Reshaping a nanobody against BnaCnng46440D

The target is the Brassiceae protein BnaCnng46440D, and the sequence used here may represent one domain of it. The site is a mostly helical surface with a short adjoining loop, and the binder is a 126-residue nanobody.

Target sequence: MRENDGVDGLASATLNIIVEEVYRIRDLRTAEKNLQTTASNIGKTDQRHNLNKNKKRIEELTTALALRPDTAANVGQRAHWTREKEACETRVANMEQNN

Starting nanobody: QVQLQESGGGLVQAGGSLRLSCAASGSILSINAVGWYRQAPGKEREFVAGITSTGMADYADSVKGRFTISRDNAKNTVYLQMNSLKPEDTAVYYCAVIQLSRSSNPYVPPDIYQYWGQGTQVTVSS

All structures and binding outcomes here are computational estimates, and none has been measured. Numbering runs sequentially along each chain and follows no antibody scheme.

On the target, a helix presents acidic Glu59 and Glu60, followed by Thr62, Thr63, Ala64, Ala66 and Leu67. Arg68 lies in the loop, with Trp81 nearby in the fold. The nanobody meets this surface with its three binding loops, CDR1 to CDR3, and part of its framework. Each design makes one or more replacements in the incumbent, the best nanobody so far.

1. G50Y puts a large ring on CDR2, where Gly50 only grazes target Leu67. Predicted affinity decreases sharply, and the starting nanobody stays. The variant cannot be placed reliably on the target, perhaps because tyrosine needs room that glycine's position does not offer.

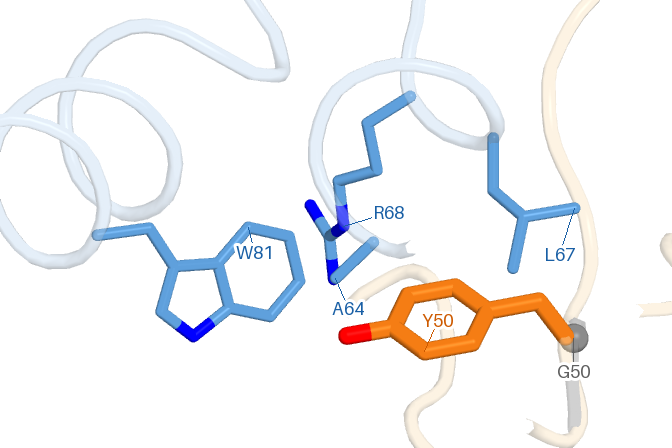
G50Y is overlaid near target Leu67, Arg68 and Trp81, with the old residue gray, the new one orange and target residues blue. Here and below, any dashes link polar atoms that lie close in one sampled model; only those that persist from model to model count as bonds in the text.

2. M56T/D58E changes two CDR2 residues: Met56 rests against target Glu60 and Trp81, while Asp58 touches Trp81 and forms a salt bridge with target Arg68. The design comes out behind in the prediction. Its binding geometry is uncertain, so either threonine's shorter reach or glutamate's extra length could be responsible.

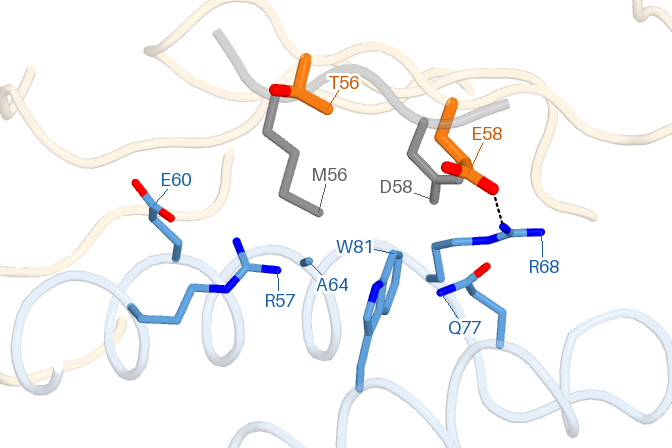
M56T/D58E is shown with target Glu60, Arg68 and Trp81.

3. I51P/D58L replaces CDR2's Ile51, which brushes target Leu67, and Asp58, the partner of target Arg68. Predicted affinity falls steeply, and no dependable complex emerges. Proline may distort the backbone, and leucine offers the arginine no polar partner, but the effects cannot be separated.

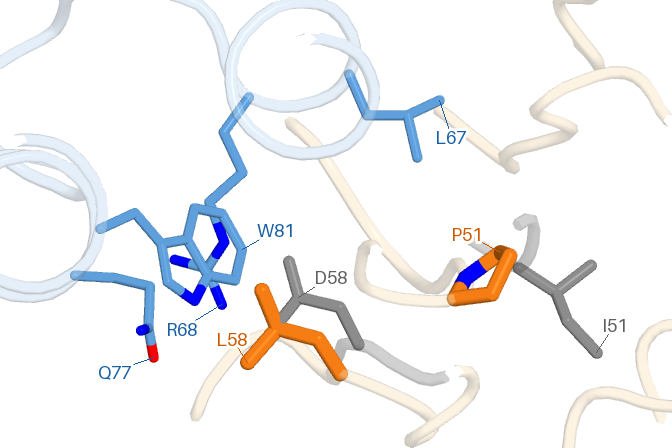
I51P/D58L is overlaid beside target Leu67, Arg68 and Trp81.

4. P106G swaps a CDR3 proline that has no lasting target contact for flexible glycine. The prediction is essentially unchanged, and the incumbent stays. Glycine also makes no steady contact, although binder Thr52 now meets target Ala64. Rigidity at this point in the loop seems to matter little.

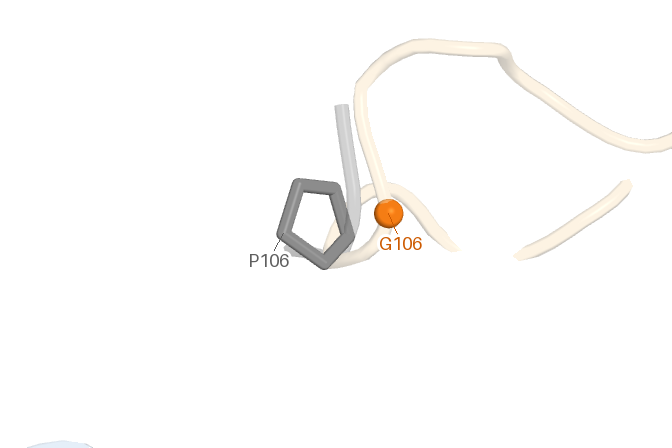
P106G is shown with no target residue close enough to draw.

5. V34S alters a CDR1 valine in marginal contact with target Leu67. Predicted affinity decreases, and the placement becomes uncertain. This position usually faces a nanobody's core, so a small polar serine may weaken the support beneath the loop.

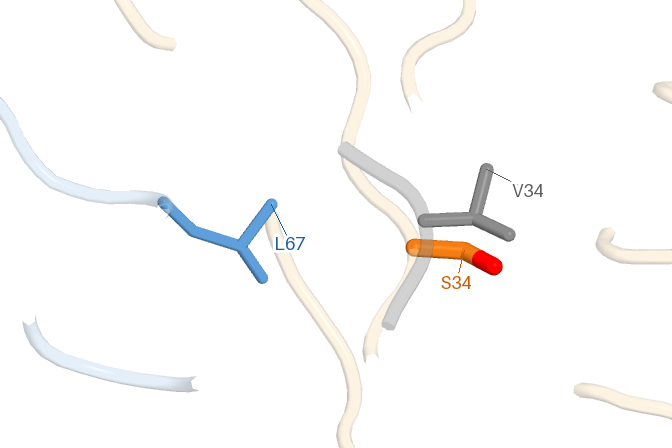
V34S is shown near target Leu67.

6. L100F enlarges a CDR3 leucine that lies against target Glu59 and Thr62. This design falls behind in the prediction. There is no trustworthy complex to inspect, but a rigid ring may fit the helix less easily than leucine does.

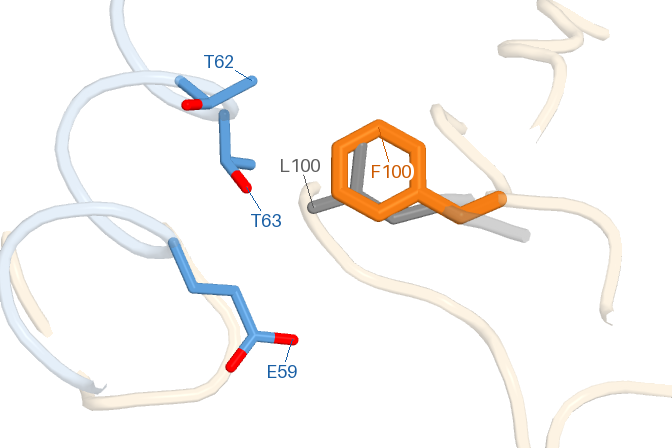
L100F appears with target Glu59, Thr62 and Thr63.

7. D58E/L100I lengthens the acid paired with target Arg68 and moves the branch point of the side chain touching target Glu59 and Thr62. A large decrease in predicted affinity follows, with no well-defined binding mode. Charge and hydrophobicity are preserved, which suggests that shape matters at one or both positions.

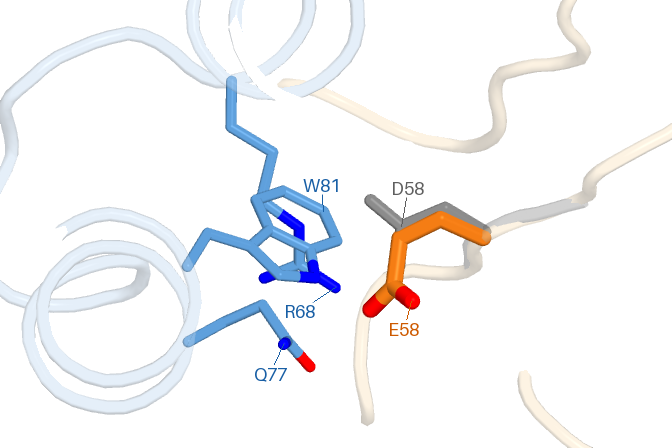
D58E is overlaid near target Arg68, Gln77 and Trp81.

8. G35L/D58G/I98E involves all three loops. Gly35 skims target Leu67, Asp58 contacts target Arg68 and Trp81, and Ile98 covers target Thr63, Ala66 and Leu67. The design comes out far behind in the prediction and has no reliable placement. A charge against a nonpolar patch, crowding at position 35 and the missing salt bridge are all plausible causes.

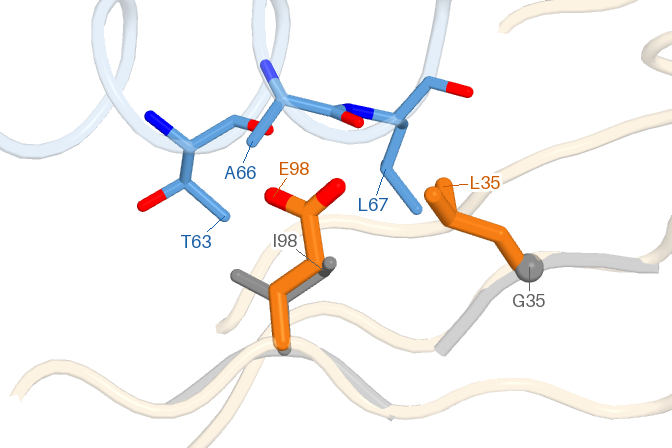
G35L and I98E are overlaid beside target Thr63, Ala66 and Leu67.

9. N105Y replaces a CDR3 asparagine that has no steady partner on the target. Predicted affinity increases, and this design becomes the incumbent. Tyr105 makes only glancing contact with target Lys55 and Glu96. The gain belongs to this one replacement, but such light contacts do not explain it.

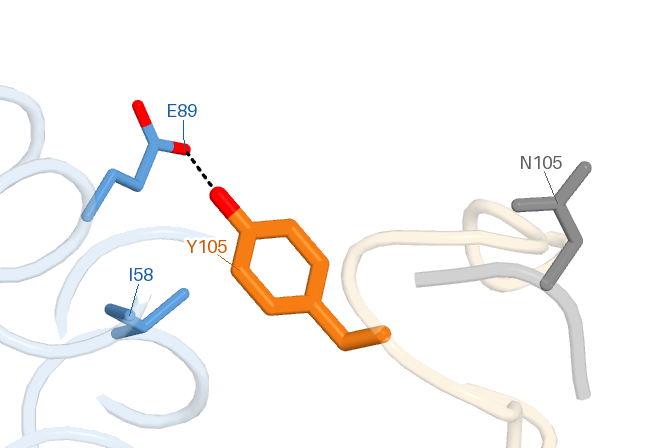
N105Y is overlaid near target Ile58 and Glu89.

10. R102F changes CDR3's Arg102, which paired with target Glu59 at the start but has no persistent contact in the new incumbent. Predicted affinity drops sharply, so arginine stays. The complex is too uncertain to show why, and a lost salt bridge is a poor explanation because it was already absent.

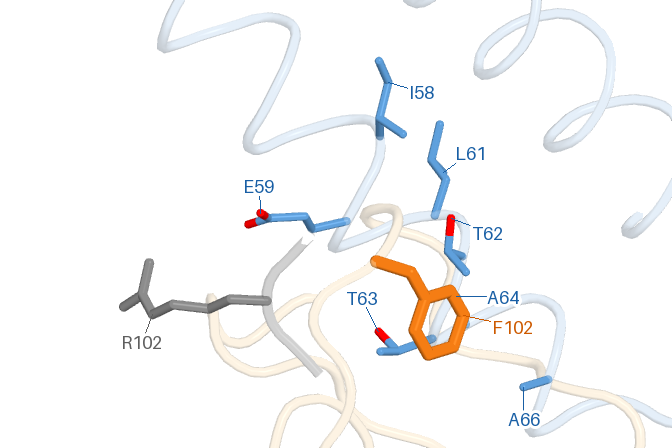
R102F is overlaid beside target Glu59, Thr62 and Thr63.

11. I31M/Y105F alters CDR1's Ile31, which touches target Glu59, and Tyr105, which grazes target Lys55 and Glu96. The design is about level in the prediction and is not kept. Met31 loses its contact, while Phe105 settles against Glu96. The two changes may offset each other, or both may be minor.

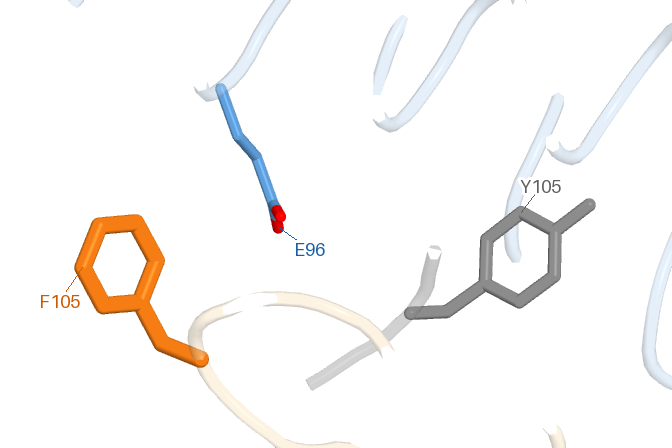
Y105F is overlaid next to target Glu96.

12. I98V trims one carbon from the CDR3 residue covering target Ala66 and Leu67. Predicted affinity hardly moves, and Ile98 is retained. Valine keeps both contacts, while binder Ile112 gains target Ala66 and binder Leu100 loses target Glu59. A slightly smaller branched hydrophobe appears sufficient here.

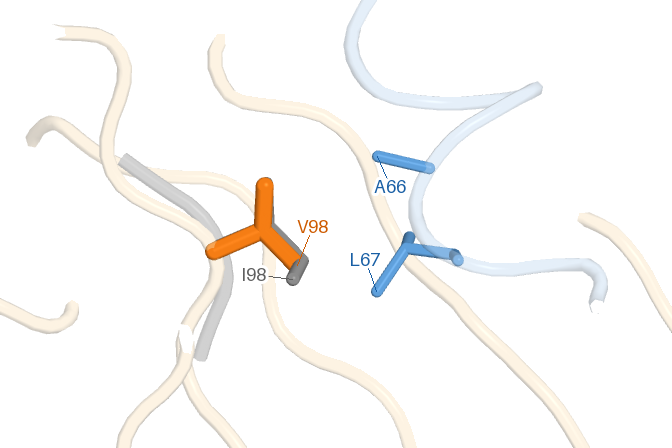
I98V is shown against target Ala66 and Leu67.

13. D58T/R102F/I112R replaces the salt-bridge partner of target Arg68, the unengaged Arg102, and CDR3's Ile112, which just reaches target Thr62. The design comes out ahead in the prediction, and all three replacements join Tyr105 in the incumbent. Thr58 hydrogen-bonds to Arg68 and lies against both it and target Trp81. Phe102 rests on target Glu59 and Thr62, and Arg112 hydrogen-bonds to the backbone of target Ala66. Elsewhere, binder Thr52 gains target Thr63 and Ala64, binder Pro110 gains Thr62, and binder Leu100 loses Glu59. Since R102F alone fares badly, the ring's value probably depends on one or both companions.

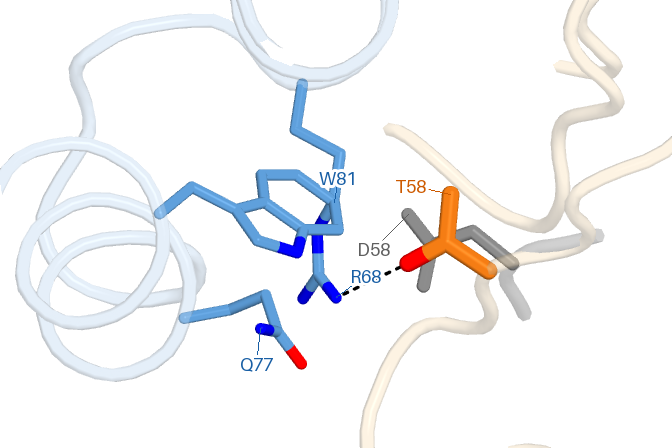
D58T is shown with target Arg68, Gln77 and Trp81.

14. I51P/M56I changes Ile51, at the fringe of target Leu67, and Met56, which spans target Glu60 and Trp81. Predicted affinity decreases greatly, leaving no credible arrangement of the complex. Both designs containing Pro51 do very poorly, which is consistent with backbone disruption, but neither isolates it. Isoleucine may also lack methionine's reach.

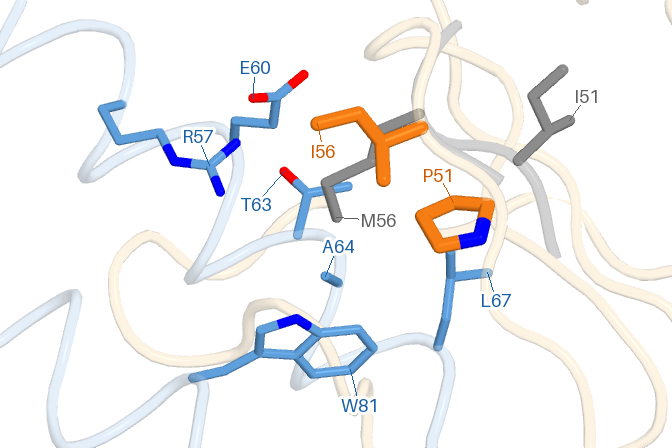
I51P/M56I is overlaid near target Glu60, Leu67 and Trp81.

15. T52V/A57L makes CDR2 more hydrophobic at Thr52, which touches target Thr63 and Ala64, and at Ala57, which has no steady contact. Predicted affinity increases, and both replacements enter the incumbent. Val52 keeps the same partners, and Leu57 acquires none. Binder Thr54 now also packs against target Glu60, and binder Met56 reaches Ala64. Valine may suit the methyl groups of this patch better, or leucine may help position the loop.

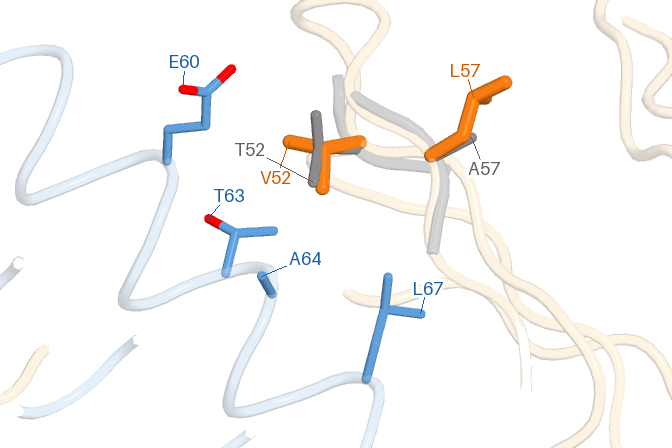
T52V/A57L appears with target Glu60, Thr63, Ala64 and Leu67.

16. I98A/F102R shrinks the residue covering target Ala66 and Leu67 and restores arginine where phenylalanine meets target Glu59 and Thr62. The prediction puts this design far behind, without a settled binding geometry. Given that valine is tolerated at position 98, alanine may be too small, though losing the ring could matter as much.

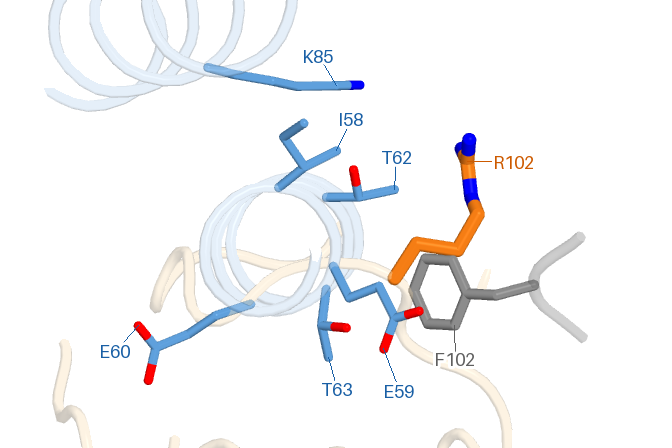
F102R is overlaid beside target Glu59, Thr62 and Thr63.

17. A33S/L100I/R112Y alters CDR1's Ala33, against target Leu67; Leu100, against target Thr62 and Thr63; and Arg112, bonded to the backbone of target Ala66. Predicted affinity decreases. Ser33 only brushes Thr63 and Leu67, Ile100 keeps just Thr63, and Tyr112 touches Ala66 without the hydrogen bond. Binder Met56 and Pro110 also lose target Ala64 and Thr62, respectively. Several small losses probably add up.

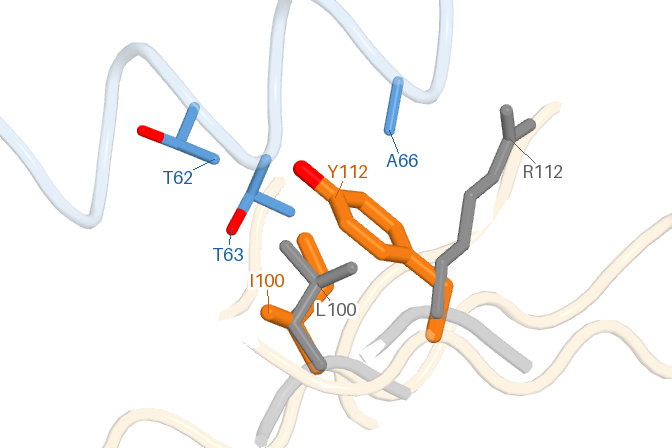
L100I and R112Y are shown with target Thr62, Thr63 and Ala66.

18. T54I/T58H/Y107L replaces the threonines that hydrogen-bond to target Glu60 and Arg68, along with CDR3's Tyr107, which leans on target Glu89. The loss in predicted affinity is large, and the new contacts cannot be trusted. Isoleucine lacks a hydroxyl, histidine may crowd the arginine, and leucine is shorter than tyrosine; any of these could contribute.

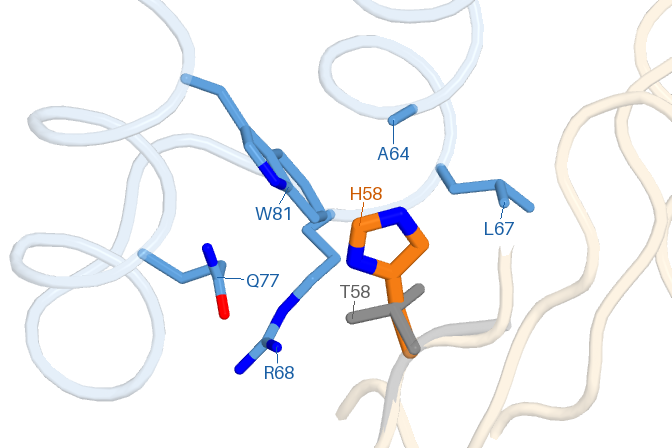
T58H is overlaid near target Leu67, Arg68 and Trp81.

19. V52T/T58D/R112I restores three starting residues. Val52 contacts target Thr63 and Ala64, Thr58 contacts target Arg68 and Trp81, and Arg112 bonds to target Ala66. The design comes out far behind in the prediction. Asp58 regains its salt bridge, but Thr52 misses Ala64, Ile112 makes no hydrogen bond, and binder Thr54 loses its packing against target Glu60. The salt bridge apparently cannot compensate. As in design 10, Phe102 here accompanies Asp58 and Ile112, again suggesting that these positions depend on one another.

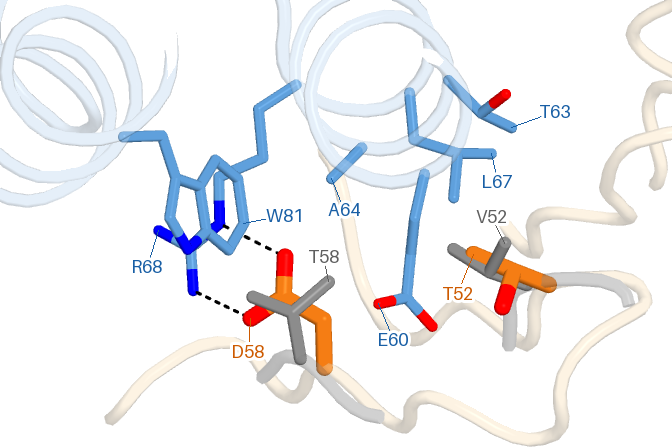
V52T and T58D are shown with target Thr63, Ala64, Arg68 and Trp81.

The best nanobody overall is design 15, which carries T52V/A57L/D58T/R102F/N105Y/I112R. Its predicted affinity is far higher than that of the start, and its interface is modelled with confidence.

Final nanobody: QVQLQESGGGLVQAGGSLRLSCAASGSILSINAVGWYRQAPGKEREFVAGIVSTGMLTYADSVKGRFTISRDNAKNTVYLQMNSLKPEDTAVYYCAVIQLSFSSYPYVPPDRYQYWGQGTQVTVSS

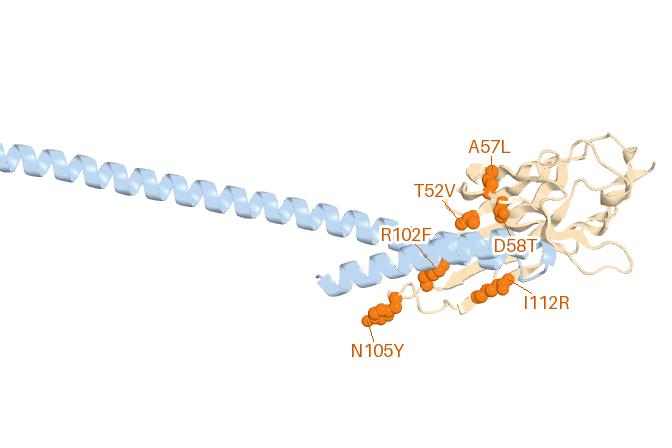
The whole final complex shows the target in pale blue, the binder in pale orange and the side chains that differ from the start as orange spheres.

The predictions favor a binder that covers target Ala66 and Leu67 with closely fitting nonpolar groups. Binder Ala33, Phe47 and an isoleucine or valine at 98 supply these, while Tyr37 and Arg112 hydrogen-bond to the target backbone there.

In CDR2, the favored set is a compact Val52 against target Thr63 and Ala64, a hydroxyl at 54 for target Glu60, and a long, flexible Met56 reaching target Trp81. Target Arg68 takes hydrogen bonds from Thr58 and the backbone of Tyr59, so it does not appear to need an acidic partner.

In CDR3, Leu100, Phe102 and Pro110 cover the helix around target Thr62, and Tyr107 reaches target Glu89. Phe102 is favored only in designs that also have Thr58 and Arg112, so the three are best kept together. Tyrosine at 105 raises predicted affinity for reasons that remain unclear.

The predictions disfavor tyrosine at binder position 50, serine at 34 and phenylalanine at 100. Proline at 51, glutamate at 58, and alanine or glutamate at 98 also look worth avoiding, although that evidence comes only from combined replacements.